# Side-chain swaps in a minibinder against DDI1 homolog 2

The starting design is a helical minibinder of 63 residues, modelled against a portion of protein DDI1 homolog 2. All structures and outcomes here are computed, and none has been checked by experiment.

Target: MGHHHHHHHHHHSSGHIEGRHMLLTVYCVRRDLSEVTFSLQVDADFELHNFRALCELESGIPAAESQIVYAERPLTDNHRSLASYGLKDGDVVILRQ

Starting design: SSAREAEAERLREWTAAAELAFIFREQYGLDVRGMSVLELRRRFPREFERVKRIYTRRLMAAA

The two are predicted to dock like this:
Amino acid sequence: MGHHHHHHHHHHSSGHIEGRHMLLTVYCVRRDLSEVTFSLQVDADFELHNFRALCELESGIPAAESQIVYAERPLTDNHRSLASYGLKDGDVVILRQ
Amino acid sequence: SSAREAEAERLREWTAAAELAFIFREQYGLDVRGMSVLELRRRFPREFERVKRIYTRRLMAAA
């Protein structure tokens, strides 16, 4: 029985504005020096603190104790976008405790 | 200040664990305040995976 005929796009989907989803690889080093690698799908417009929170959910490393390194430089401004740091689809970052 | 600014300030002020505890209450009626993300993942692994997806969706919507 076809009760739902139409698709609901809640106008927040711009259709013509290309939001850029990025798949980032996170190389994670914990305090005990164990290593794990995981991937996160993120939005290029995420601010660094949003990304740090997602890393916490995946790694268990509290955001307040984590350092994110990209291209050998620590990322430190929680209010800059990932794109403003130059992060792109397929990039690798290091998450250290 | 705009509603967007108020939401952004709230997200900045809350730890991930605090936001997860809110979602756990919404979805499961559980009071898990004070538990860390790691503890939540260990104790409620199936629920944690769903809550993580909800949290991620809310972050995507706020960006």
């Amino acid at each position: 029985m076809g009760h739902h005929h139409h698709h609901h796009h809640h106008h927040h989907s711009s259709g013509h504005i290309e939001g850029r989803h990025m798949l980032l690889t996170v190389y994670c080093v914990r305090r005990d020096l164990s290593e794990v690698t995981f991937s996160l799908q993120v939005d290029a417009d995420f601010e660094l603190h949003n990304f740090r929170a997602l890393c916490e959910l995946e790694s268990g490393i509290p955001a307040a104790e984590s350092q994110i390194v990209y291209a050998e430089r620590p990322l430190t401004d929680n209010h800059r976008s990932l794109a403003s740091y130059g992060l792109k689809d397929g990039d690798v970052v290091i998450l250290r405790q | 200040s705009s509603a967007r600014e108020a939401e952004a300030e709230r997200l900045r002020e809350w730890t991930a664990a605090a936001e997860l505890a809110f979602i756990f209450r919404e979805q499961y009626g559980l009071d898990v305040r004070g538990m860390s993300v790691l503890e939540l993942r260990r104790r409620f692994p199936r629920e944690f995976e769903r809550v993580k997806r909800i949290y991620t969706r809310r972050l995507m919507a706020a960006a």

The binder sits across the target helix that carries A53, L54, L57 and E58. Binder L20, V37, F48, K52 and Y55 surround target L57, while binder K52 also forms a salt bridge with target E58. Near the binder's C-terminus, L59, M60 and A63 cover target F46. Each trial alters the baseline, the best design so far.

## Trial 1: K52R

K52R is strongly disfavored by the calculation. In binder helix 3, the lysine lies against target L57 and pairs with E58, whereas the arginine variant cannot be placed reliably. The charge is unchanged, so the site probably depends on lysine's slimmer shape or its reach.

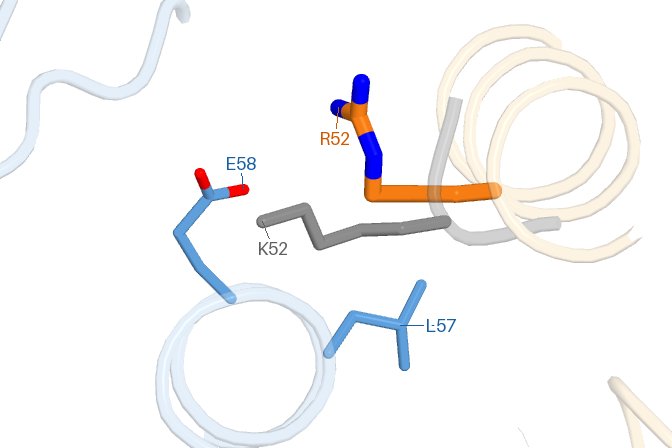
K52R beside target L57 and E58, with the old side chain gray, the new one orange and target residues blue. Only one of the repeated predictions is pictured each time, with dashes for its possible hydrogen bonds; the text follows the consensus of the predictions, so the two can differ.

## Trial 2: M60H

With M60H, predicted affinity rises. The histidine, in helix 3, keeps methionine's contacts with target Q41, V42 and F46, reaches H21, and hydrogen-bonds to the Q41 backbone. A ring that both packs and bonds plausibly suits this strand edge. Binder A16 and L38 also gain contacts, and M60H enters the baseline.

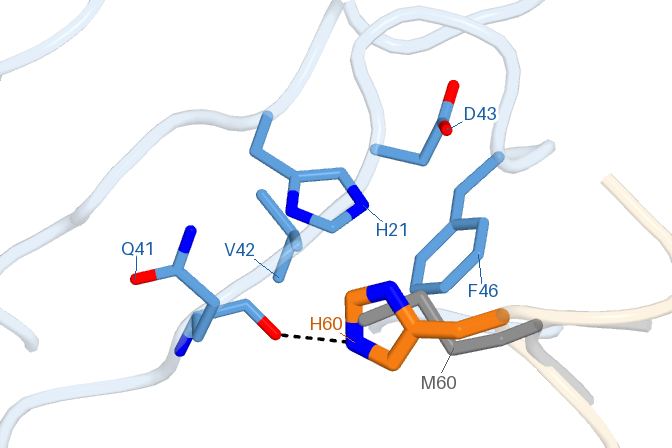
M60H with target H21, Q41, V42, D43 and F46.

## Trial 3: K52R+L59M

K52R+L59M brings a large predicted loss. The original binder L59 rests on target F46, N50 and L54, but the variant has no dependable binding position. K52R alone already had that effect, so little can be learned about the methionine.

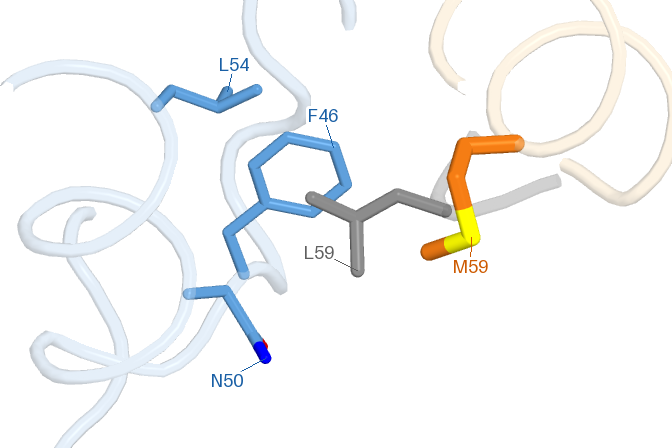
L59M, overlaid on the earlier design's pose, with target F46, N50 and L54.

## Trial 4: Y28G

Y28G is predicted to weaken binding greatly. Neither residue at this helix 1 position touches the target consistently, so contacts do not explain the result. Flexible glycine may destabilize the binder's own fold.

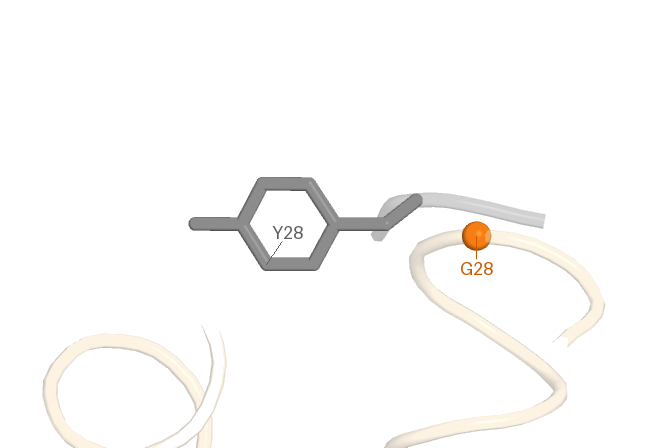
Y28G, with no target residue near enough to draw.

## Trial 5: R41Y

R41Y is far inferior by the score. In the baseline, this helix 2 arginine hydrogen-bonds to the backbone of target L57; with tyrosine, the placement becomes uncertain. A rigid ring probably cannot copy arginine's flexible approach to the end of the target helix.

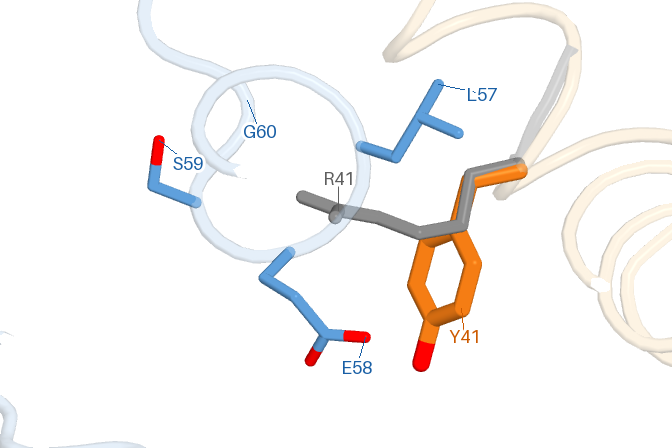
R41Y, overlaid on the earlier design's pose, with target L57, E58, S59 and G60.

## Trial 6: F22D+F44Y

The calculation favors F22D+F44Y. Binder positions 22, in helix 1, and 44, in a loop, make no lasting target contact before or after, and binder A16 loosens its contact with target A53. The contacts offer no explanation, and neither swap can be credited alone. Both join the baseline.

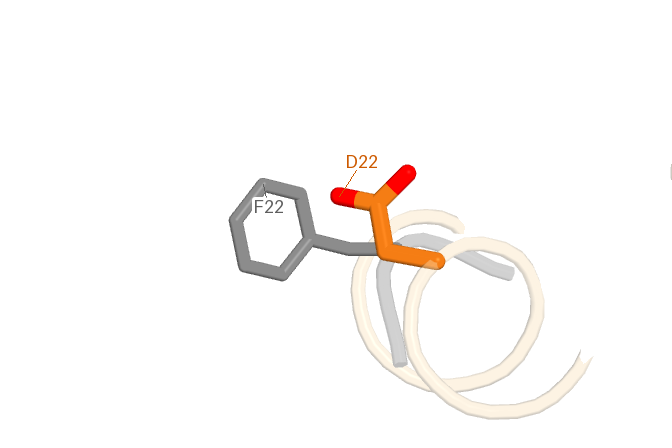
F22D, with no target residue within drawing range.

## Trial 7: F48L

Predicted affinity falls sharply with F48L. The helix 3 phenylalanine presses against target L57, which leucine only grazes. The smaller side chain likely leaves a gap in the hydrophobic cluster there.

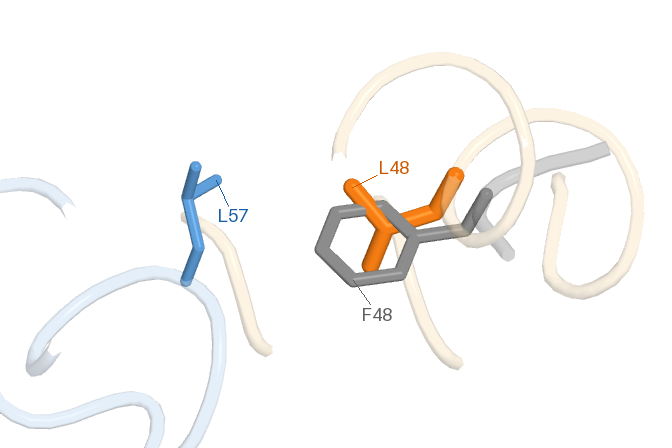
F48L beside target L57.

## Trial 8: L59T+H60F

L59T+H60F is heavily disfavored by the calculation, and no trustworthy complex emerges. Threonine offers less nonpolar surface to target F46 and L54, and phenylalanine's ring cannot hydrogen-bond to the Q41 backbone as histidine does. Either could be responsible.

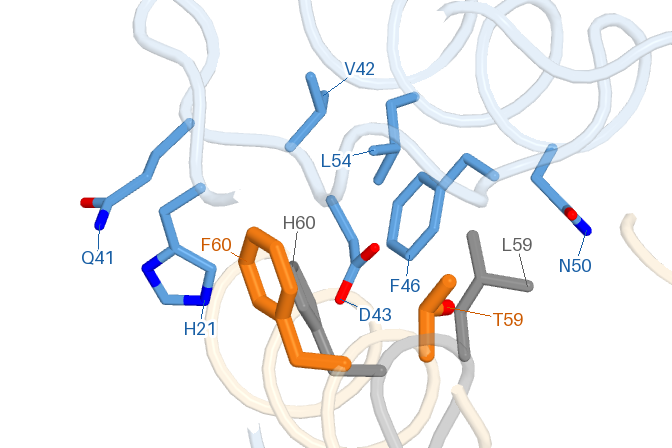
L59T+H60F with target H21, Q41, V42, D43, F46, N50 and L54.

## Trial 9: E9H+H60T

For E9H+H60T, the predicted loss is large. Binder E9, in helix 1, hydrogen-bonds to target N78, but histidine there disengages. Threonine at binder position 60 loses the Q41 bond and the V42 contact and only brushes F46. Both ends of the interface thin out, and their shares cannot be separated.

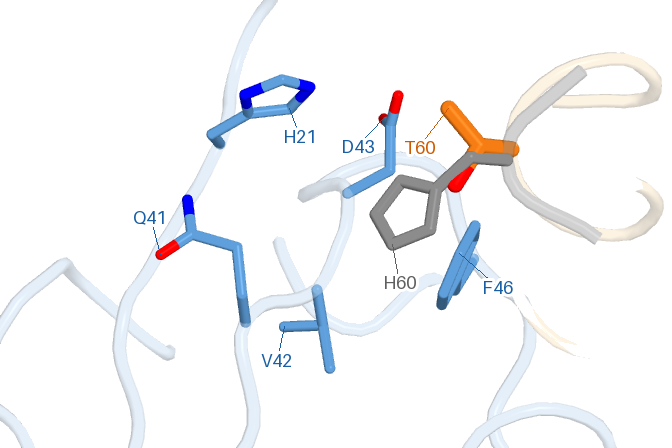
H60T with target H21, Q41, V42, D43 and F46.

## Trial 10: A16L

A16L is predicted to strengthen binding. In helix 1, alanine hardly reaches target A53, while leucine settles against it, probably filling space beside that small residue. Binder E9 gains a salt bridge with target R52, and binder R12 meets N78. The swap is carried forward, although binder E13 now approaches the like-charged target E56, and binder V37 and Y55 lose touch with L57 and A53, respectively.

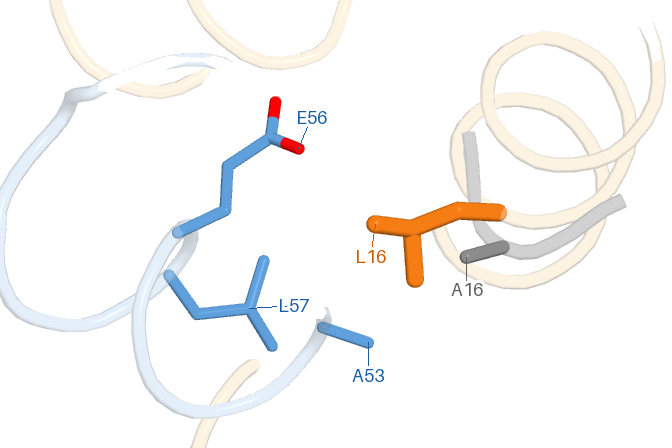
A16L with target A53, E56 and L57.

## Trial 11: E13I+A63H

By the score, E13I+A63H is much inferior. Isoleucine in helix 1 removes the like-charge pairing with target E56 and touches target A63 and A64. Histidine at the binder's C-terminus adds target D45 to its contacts with D43 and F46. However, binder E9 loses its salt bridge, and binder R41 trades its bond to the L57 backbone for one to S59. Those shifts may outweigh the added packing.

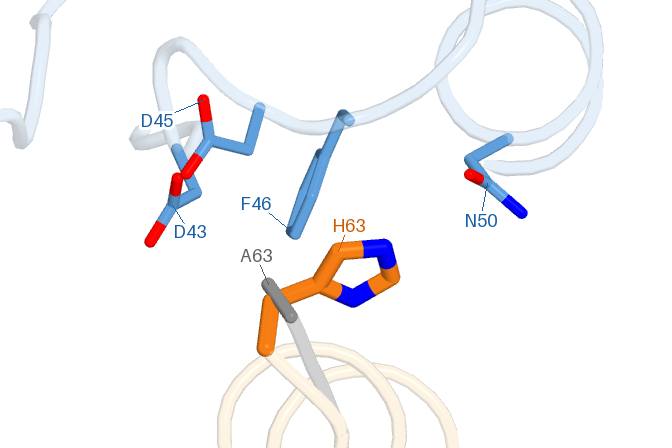
A63H with target D43, D45, F46 and N50.

## Trial 12: V37L

V37L lowers predicted affinity. The larger helix 2 residue keeps target E56 and adds L57, but binder L38 leaves target G60 and P62, and binder R12 leaves H49. The extra bulk may nudge the binder away from these neighboring contacts.

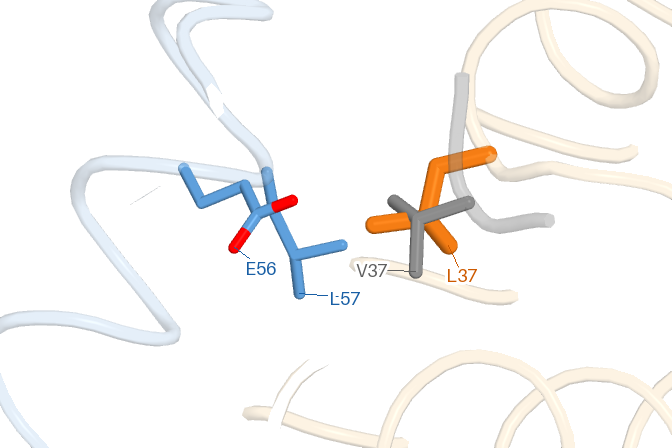
V37L beside target E56 and L57.

## Trial 13: E13P+L38F

E13P+L38F gives a predicted loss. Proline removes the charge near target E56 but may distort helix 1, where binder E9 loses its salt bridge and R12 leaves target H49 and N78. In helix 2, phenylalanine fails to keep leucine's contacts with target G60 and P62. Neither effect is isolated.

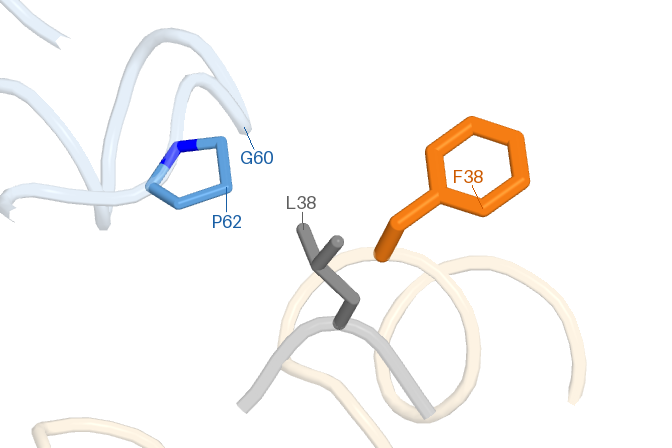
L38F with target G60 and P62.

## Trial 14: R41W+Y55V

R41W+Y55V is predicted to weaken binding severely, and the variant's position is unresolved. The swaps remove the arginine that bonds to the backbone of target L57 and E58, and the helix 3 tyrosine that covers L54 and L57. This echoes R41Y, though the smaller valine may also contribute.

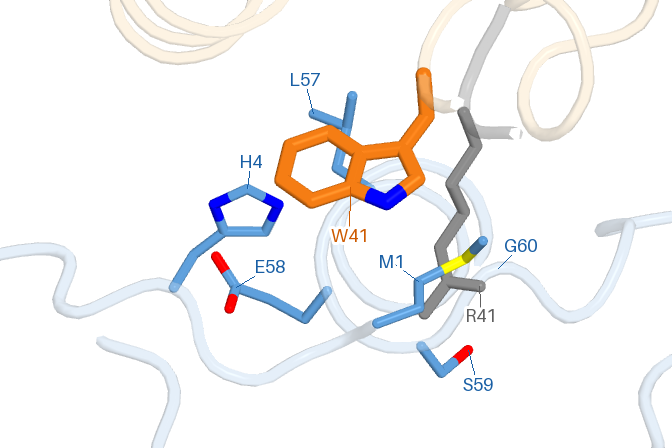
R41W with target M1, H4, L57, E58, S59 and G60.

## Trial 15: E13I+L59N

Predicted affinity drops steeply with E13I+L59N, and no reliable binding mode remains. Isoleucine replaces the glutamate near target E56, while polar asparagine replaces the leucine against F46, N50 and L54. Asparagine seems poorly suited to that largely nonpolar patch, but E13I also appeared in an earlier losing pair.

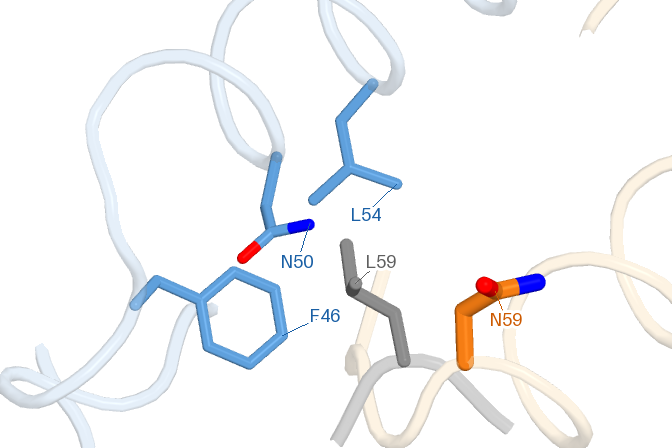
L59N with target F46, N50 and L54.

## Trial 16: H60R

The calculation strongly disfavors H60R. Arginine keeps the hydrogen bond to the target Q41 backbone and the F46 contact, but no longer lies snugly against Q41 and V42. The bond alone appears insufficient without histidine's compact fit.

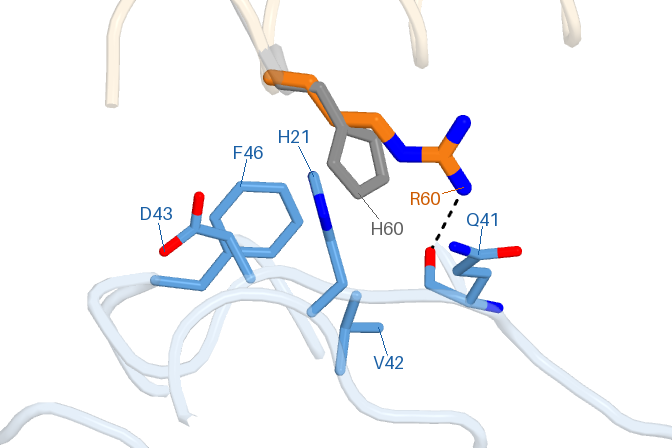
H60R with target H21, Q41, V42, D43 and F46.

## Trial 17: E9Q+F48V

E9Q+F48V produces a large predicted loss. Neutral glutamine gives up the salt bridge to target R52 and the A64 contact, and only skims N78. Valine at binder position 48 no longer holds target L57, consistent with F48L. The cost of E9Q alone remains unknown.

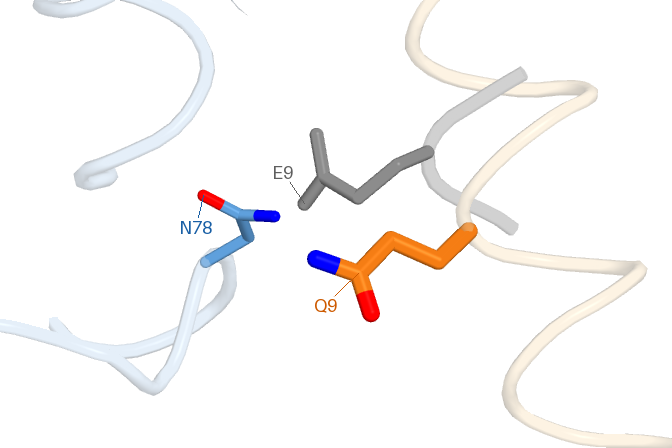
E9Q beside target N78, with the old binder overlaid on the new pose.

## The final design

The best design combines A16L+F22D+F44Y+M60H. It is far superior to the start by the score, and its interface is predicted with confidence.

Final design: SSAREAEAERLREWTLAAELADIFREQYGLDVRGMSVLELRRRYPREFERVKRIYTRRLHAAA

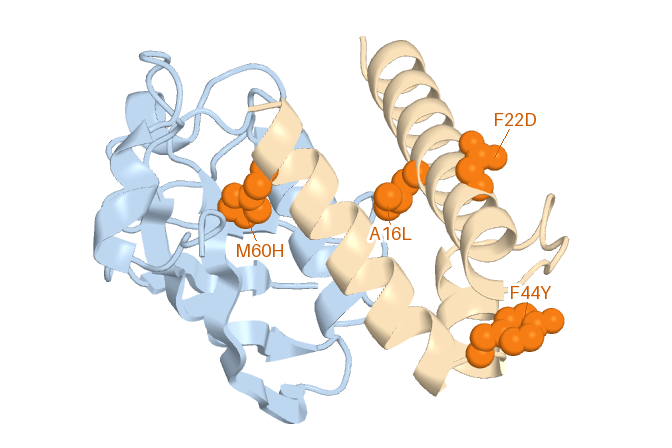
The final complex, with the target pale blue, the binder pale orange and side chains that differ from the start as orange spheres.

## What this target wants

The predictions favor a close hydrophobic wrap around target L57 and L54, supplied by binder L20, F48, Y55 and L59, with L16 against target A53. Position 48 appears to need a large ring. Beside this core, they favor lysine at binder 52 for target E58, arginine at 41 for backbone hydrogen bonds, and histidine at 60 to combine a bond to target Q41 with packing against V42 and F46.

Support for binder E9, L38, Y55 and L59 is less direct, because they change only in paired swaps. Binder E13 still sits near the like-charged target E56, yet no variant replacing it is favored.

The calculations argue against arginine at binder 52 or 60, aromatics at 41, smaller residues at 48 and leucine at 37. Positions away from the interface also count: glycine at 28 is strongly disfavored, while D22 and Y44 together give a predicted gain.